How can a binder cover the exposed nonpolar side chains of several helices while accommodating the charged and polar groups beside them? That is the problem posed by this site on the DUF6291 domain-containing protein from Alistipes.

The target sequence is: MSTPKADAKERNGFTFFRSFRDAVEMTDRDDQLVLYKAIANYALDGVEPDVSALGALGRLCWTAIRPNIKSGIIRYRN

The starting binder is a nanobody: QVQLVESGGGSVQAGGSLRLSCAASGSTSSILFVGWFRQAPGKEREGVAALGWSTGRTYYADSVKGRFTVSLDNAKNTVYLQMNSLKPEDTALYYCAAYAPDPDSGDPNPRAVYWGQGTQVTVSA

The predicted pose of the binder on its target:
């Protein structure tokens, strides 16, 4: 028997801003893979990426875009 | 709105040095970071070095650590890339880019990447 999802705050979608894509595209292909997953997982589920998997520029990129993503999460919950 | 202009490219023999400049104008106090990138013919663009604008923290690709230094002159709003011990493999078109607010966007807390036009660096054997 499944429980109802009426109380779940599961997010079905989010705004992926052009600035996220543009910042991620500054990084190499390995970092891009980590970052694209990080944007989706953080925006939808609140799951932080493993930043040790990123190079230095990838970590800088994440630090720069994460606040915009968090703002979207906060607006959704309110 | 940020505009970036690179300069300082040129030809040099291996072992030599060059200093690239990235002069920023417009809404520069709100820049989050500036990065240096390069692209050689037939290769993908790669990040070389970056600097957090307010923090002053620097970031380097492994291939340039110990040879390149990125710095900021706040009075001139200019980011430098000092390139020492240059190798033929460093030959590329070098760009700077800034991640900064975009007030013309309709997005909440909007950001954009602003690119310069590039400056050529050629290192001969």
């Amino acid at each position: 028997m499944s429980t109802p999802k009426a109380d779940a705050k599961e997010r079905n979608g989010f705004t992926f801003f052009r600035s996220f894509r543009d910042a991620v595209e500054m990084t190499d292909r390995d970092d891009q893979l980590v970052l694209y997953k990080a944007i989706a997982n953080y925006a939808l589920d609140g799951v932080e990426p493993d930043v040790s998997a990123l190079g230095a520029l990838g970590r800088l990129c994440w630090t720069a875009i994460r606040p915009n993503i968090k703002s979207g999460i906060i607006r959704y919950r309110n | 709105q940020v505009q970036l202009v690179e300069s300082g490219g040129g030809s040099v023999q291996a072992g030599g040095s060059l200093r690239l400049s990235c002069a920023a104008s417009g809404s520069t106090s709100s820049i989050l970071f500036v990065g240096w990138f390069r692209q050689a013919p037939g290769k993908e663009r790669e990040g070389v070095a970056a600097l957090g604008w307010s923090t002053g923290r620097t970031y380097y690709a492994d291939s340039v650590k110990g040879r390149f230094t990125v710095s900021l002159d706040n009075a001139k709003n200019t980011v430098y890339l000092q390139m020492n011990s240059l190798k033929p493999e460093d030959t590329a078109l070098y760009y700077c880019a800034a991640y900064a607010p975009d007030p013309d966007s309709g997005d909440p807390n909007p950001r954009a990447v602003y690119w310069g036009q590039g400056t050529q660096v050629t290192v001969s054997a």

Residues are numbered sequentially along each chain, without an antibody numbering scheme. All structures and binding effects here are computed, and none is measured. Each trial mutates the best binder so far, the working design, and is compared with it.

Does the D107P, R111L variant enhance binding to the target? No, predicted binding is about the same, and neither mutation is kept. In CDR3, Leu111 gains backbone hydrogen bonds to target Ser19 and Asn68, but Pro107 gives up the aspartate's contact with target Phe17. The pose shifts, and binder Phe37 leaves target Leu57, so gains and losses may cancel.

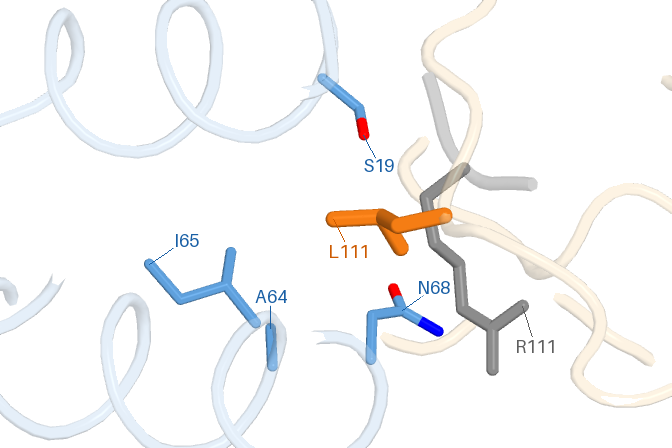
R111L is shown with the old side chain gray, the new one orange, and target Ser19, Ala64, Ile65 and Asn68 blue. Throughout, dashed lines are the polar contacts of just the one model drawn; the description keeps to bonds found in a majority of the models.

Are L32F, D107E and V113T together positive, negative or null for affinity? Positive, the prediction says, and this becomes the working design. In CDR1, Leu32 has no steady partner, whereas Phe32 rests on target Thr63 and Ala64. Glu107 loses target Phe17, and Thr113 keeps the valine's contacts with target Asp22 and Met26. The added ring plausibly helps, but its effect is not isolated.

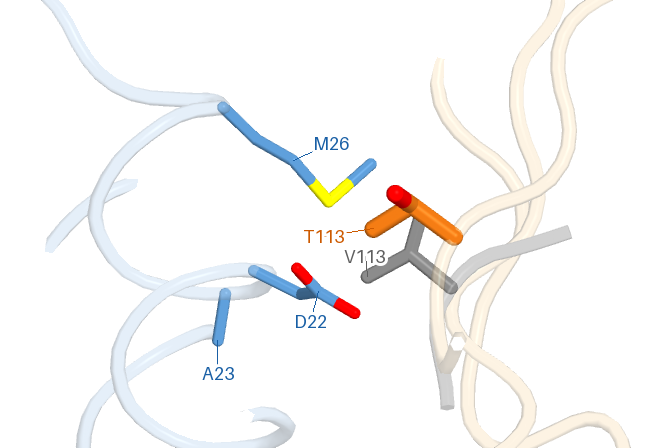
V113T is shown beside target Asp22, Ala23 and Met26.

True or false: combining Y59V, Y99T and T113S strengthens binding. False; predicted binding gets far weaker, and the variant is dropped. In the working design, Tyr59 of CDR2 covers target Ala56 and Leu60, Tyr99 of CDR3 spans target residues including Ala23, Met26 and Ala64, and Thr113 meets target Asp22. Removing two rings may leave too little packing, but the variant cannot be placed reliably, so its contacts are unknown.

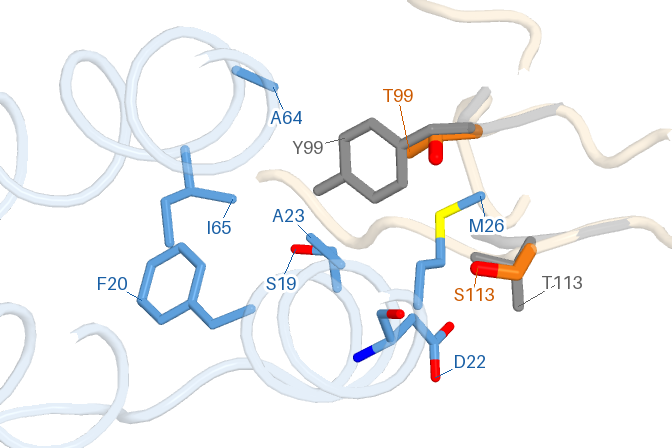
Y99T and T113S are laid onto the earlier pose, near target Asp22, Ala23, Met26 and Ala64.

Does the P110Y, A112Y variant enhance binding? No, it reduces predicted binding and is set aside. In CDR3, the backbones of Pro110 and Ala112 hydrogen-bond to target Arg18 and Asp22 respectively, whereas both tyrosines only graze target Ser19. The rings may be too bulky for this stretch of loop to lie close.

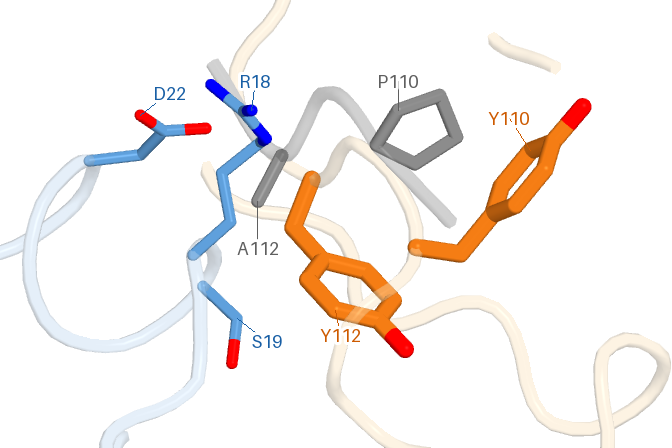
P110Y and A112Y appear with target Arg18, Ser19 and Asp22.

Is T113S positive, negative or null for affinity? Most likely positive, by the computation, and it joins the working design. Ser113 still contacts target Asp22 and Met26 and adds a backbone hydrogen bond to Asp22, while binder Trp115 settles against Met26. Shedding a methyl group may let the backbone approach more closely.

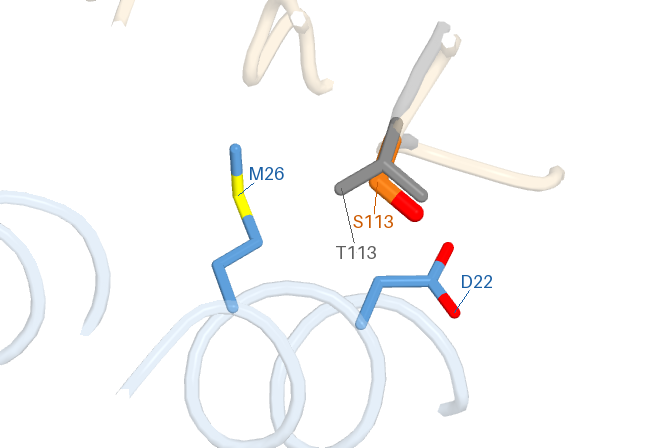
T113S is shown against target Asp22 and Met26.

True or false: F33W, Y99F and S113G together strengthen binding. False; modelled binding gets much weaker, so the working design stands. Trp33 in CDR1 loses the phenylalanine's contact with target Cys61. Phe99 lacks the hydroxyl that bonds to the backbone of target Ser19, and Gly113 keeps its backbone bond but no longer packs against target Asp22 and Met26. Any of these losses could contribute.

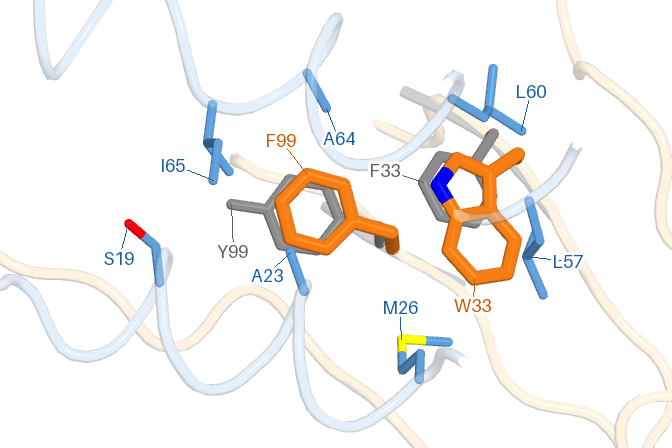
Y99F and F33W appear among target Ser19, Ala23, Met26, Leu57 and Leu60.

Does the N109D, P110L variant enhance binding? No, predicted binding is essentially unaltered, and the pair is not kept. Binder Asn109 only brushes target Phe17 and Arg18, and Asp109 has no steady partner. Leu110, like the proline, skims target Arg18 and Ser19. In this pose, both positions seem too peripheral for these mutations to matter.

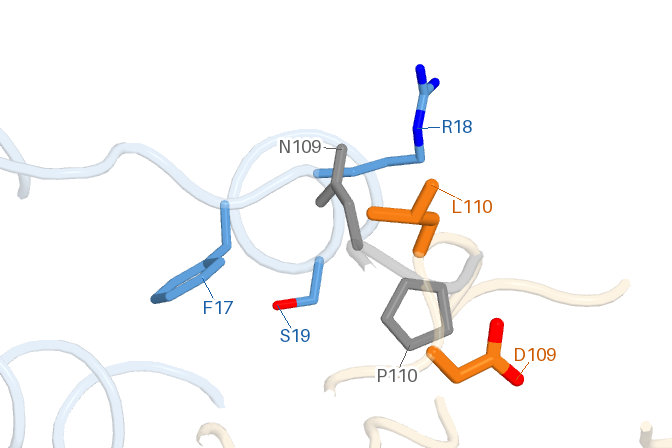
P110L and N109D are shown near target Phe17, Arg18 and Ser19.

Are Y59L, Y99F and S113Q together positive, negative or null for affinity? Strongly negative in the prediction, and they are discarded. The binder adopts a different pose: Leu59 moves onto target Ala23, Met26 and Ala64, previously covered by Tyr99, while Phe99 moves to target Leu57. Gln113 loses the serine's hold on target Asp22. The rearrangement obscures which mutation is responsible.

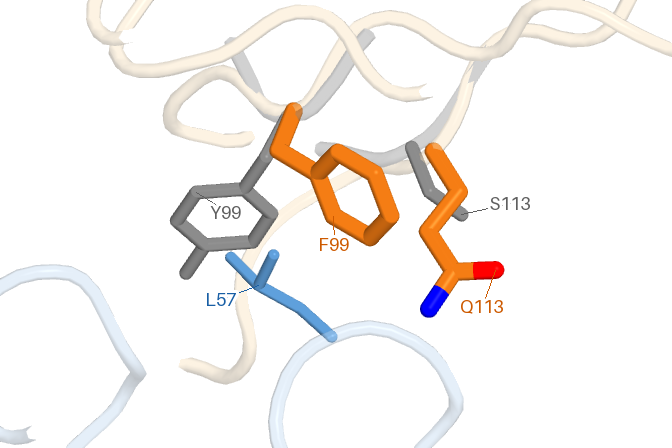
Y99F and S113Q appear with target Leu57, the old binder laid onto the new pose.

True or false: combining Y59T, N109Q and R111K strengthens binding. False; computed binding gets weaker, and nothing is carried forward. Thr59 keeps target Ala56 but loses Leu60. Gln109 gains packing against target Phe17, while Lys111 remains as marginal as the arginine. The loss of the tyrosine's reach is a plausible cause, though it is not tested alone here.

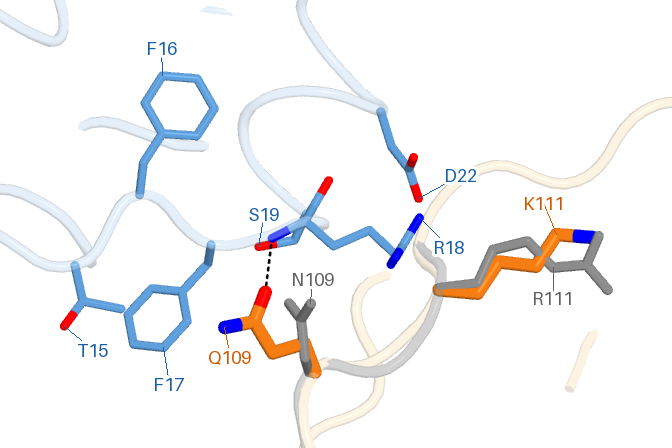
N109Q and R111K are shown near target Phe17, Arg18, Ser19 and Asp22.

Does the Y99F, N109D variant enhance binding? Yes, it enhances predicted binding and becomes the working design. Phe99 loses the bond to target Ser19 and retains only Asp22 and Ala23, while Asp109 merely grazes target Phe17. These contacts do not explain the gain. A shift in pose may, since it brings binder Phe32, Phe33 and Phe37 onto target Leu60, Ala64 and Glu25 respectively, although other contacts are lost.

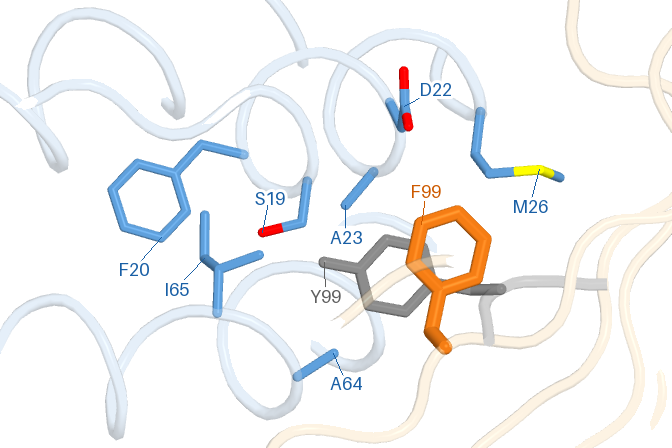
Y99F is shown among target Ser19, Asp22, Ala23, Met26 and Ala64.

Are G52K, P110L and R111L together positive, negative or null for affinity? Positive, as modelled, and all three enter the working design. Neither Gly52 in CDR2 nor Arg111 has a steady partner beforehand. Now Lys52 lies against target Leu60, and Leu111 contacts target Ala64 while its backbone bonds to Ser19. Leu110 keeps the proline's contact with target Phe17 and adds Asn68. Each leucine appears earlier in a neutral trial, so the lysine, the combination or the shifted pose may make the difference.

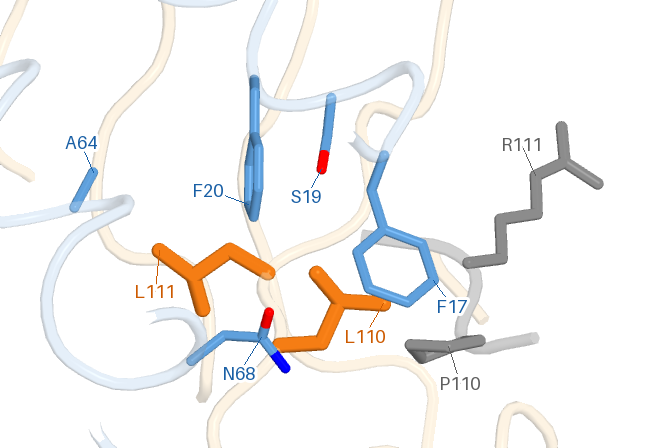
P110L and R111L appear with target Phe17, Ser19, Ala64 and Asn68, the old binder laid onto the new pose.

True or false: A50W strengthens binding. False; predicted binding gets weaker, so alanine stays. In CDR2, Ala50 lightly touches target Met26, Leu57 and Leu60. Trp50 packs against the first two, but binder Gly47 and Trp115 lose hydrogen bonds to target Glu25 and Asp22, and Lys52 leaves Leu60. The large ring probably wedges its neighbours away.

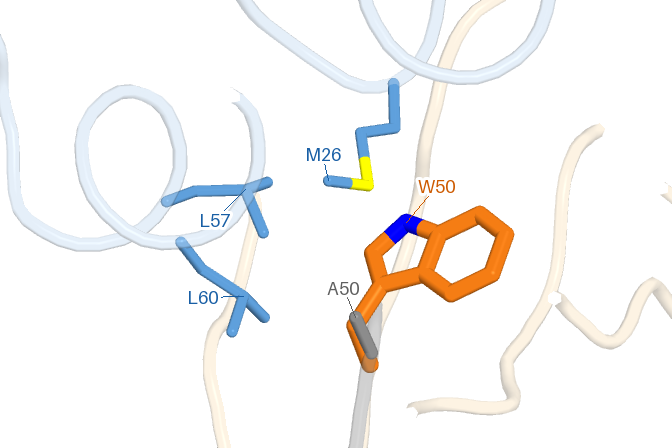
A50W is shown facing target Met26, Leu57 and Leu60.

Does the Y59K variant enhance binding? No, it greatly reduces predicted binding, and tyrosine stays. Tyr59 covers target Ala56, Leu57 and Leu60. Lys59 misses Leu57, and binder Phe32 also loses Leu60. A flexible, charged side chain likely covers this nonpolar patch less well than a broad ring.

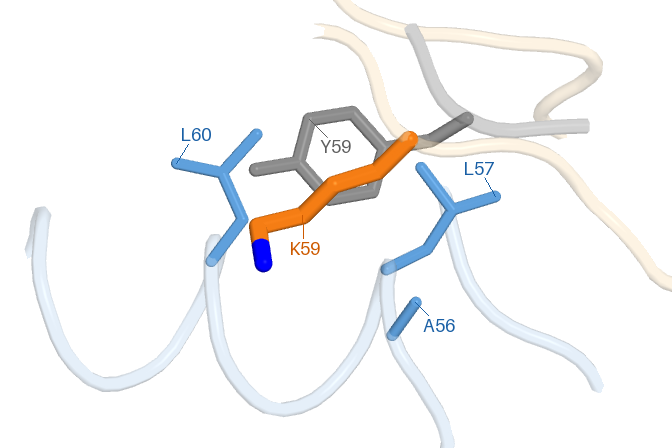
Y59K is shown beside target Ala56, Leu57 and Leu60.

Is G35R positive, negative or null for affinity? Strongly negative, by the prediction, so glycine remains. Gly35 in CDR1 just reaches target Met26. Arg35 packs against it and bonds to the backbone of target Glu25, but binder Phe33 and Phe37 lose target Ala64 and Glu25. The long, charged side chain seems to disrupt more than it adds.

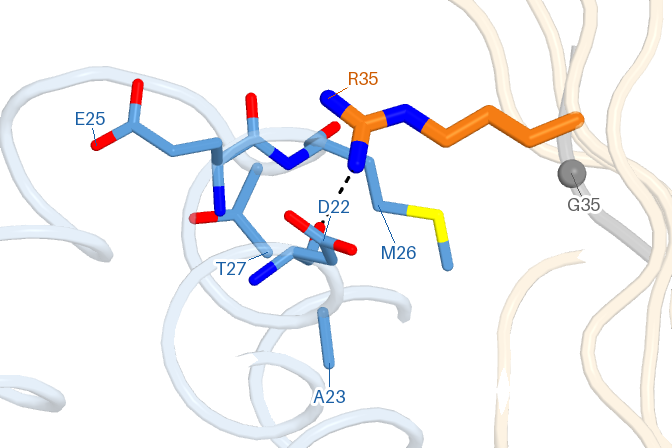
G35R appears with target Asp22, Glu25 and Met26.

True or false: G35R combined with P108L and D109Y strengthens binding. False; modelled binding gets far weaker, and the working design stands. In a shifted pose, Arg35 forms a salt bridge with target Asp28, yet the same phenylalanine contacts disappear. In CDR3, Leu108 trades target Ser71 for Phe17, and Tyr109 gains a backbone bond to target Asn68 but loses the aspartate's contacts with Pro67 and Ser71. Arg35 could account for the drop, given its effect alone.

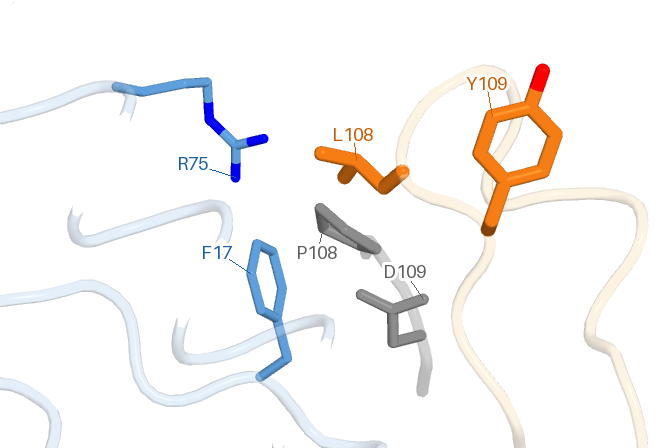
P108L and D109Y appear with target Phe17 and Arg75, the old binder laid onto the new pose.

Does the E107L variant enhance binding? No, predicted binding is about the same, and glutamate is retained. Leu107 keeps the contact with target Phe17 but forfeits a hydrogen bond to target Asn68 and a salt bridge with Arg75. Those polar links may bring little net benefit, perhaps because water competes for them.

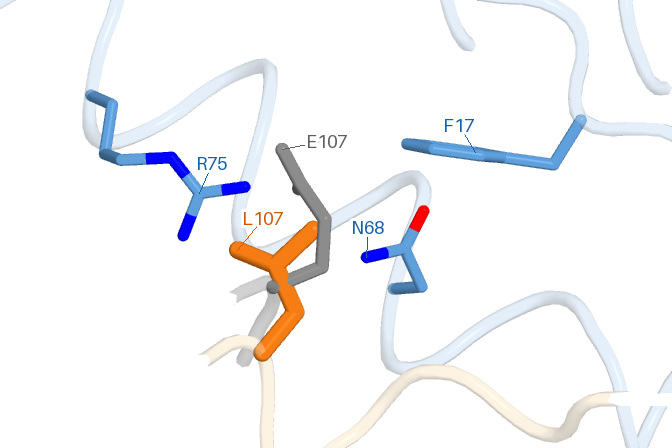
E107L is shown with target Phe17, Asn68 and Arg75.

Are A50F, P108Y and S113A together positive, negative or null for affinity? Strongly negative, as computed, and none is kept. Phe50 gains packing against target Leu57, and Tyr108 trades target Ser71 for Phe17 and Arg75. Ala113 bonds to target Asp22 through its backbone but lacks the serine's hydroxyl, and binder Arg45 loses its salt bridge to that aspartate. Crowding at position 50 and a poorer hold on Asp22 may both contribute.

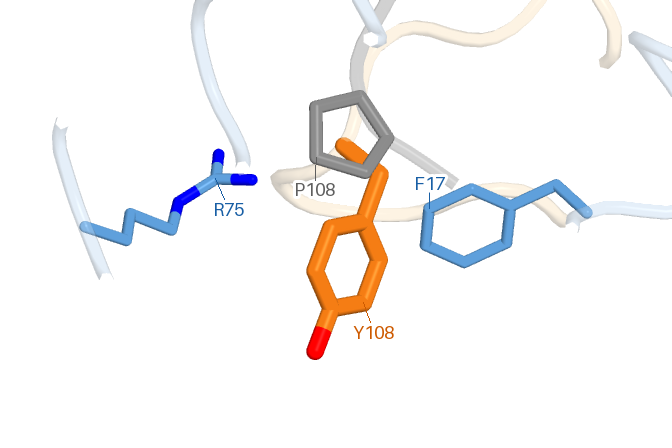
P108Y appears with target Phe17 and Arg75, the old binder laid onto the new pose.

The best design overall carries L32F, G52K, Y99F, D107E, N109D, P110L, R111L and V113S. It is predicted to bind far better than the start, and its interface is modelled with confidence.

Its sequence is: QVQLVESGGGSVQAGGSLRLSCAASGSTSSIFFVGWFRQAPGKEREGVAALKWSTGRTYYADSVKGRFTVSLDNAKNTVYLQMNSLKPEDTALYYCAAFAPDPDSGEPDLLASYWGQGTQVTVSA

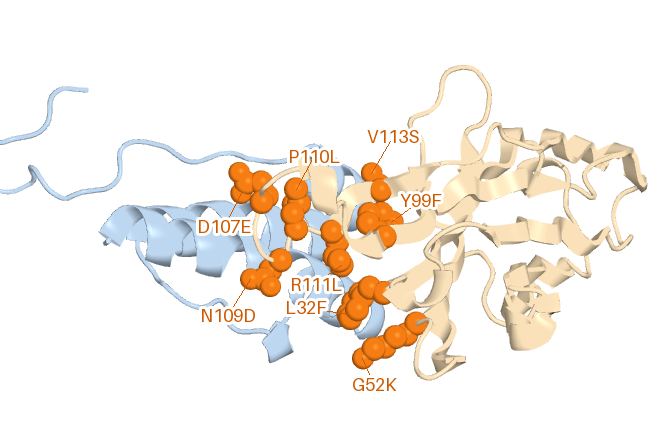
The final complex shows the target in pale blue and the binder in pale orange, with side chains that differ from the start as orange spheres.

The predictions favor aromatic cover for the target's nonpolar surface around Met26, Leu57, Leu60 and Ala64. Binder Phe32, Phe33, Phe37 and Tyr59 supply it, with Lys52 alongside, and the evidence is most direct for Tyr59. Nearby, Phe99 covers target Asp22 and Ala23, although it improves the prediction in only one of the combinations tried.

At target Asp22 and Glu25, the favored design offers polar partners: a small serine at binder position 113, supported by framework Arg45, Trp115 and the backbone of Gly47. In CDR3, Leu110 and Leu111 add packing against target Phe17 and Ala64, while position 107 accepts glutamate or leucine about equally.

The predictions disfavor arginine at binder position 35, large rings at 50, paired tyrosines at 110 and 112, and loss of the ring at 59. Keeping positions 35 and 50 small appears to leave room for the surrounding side chains to reach the target.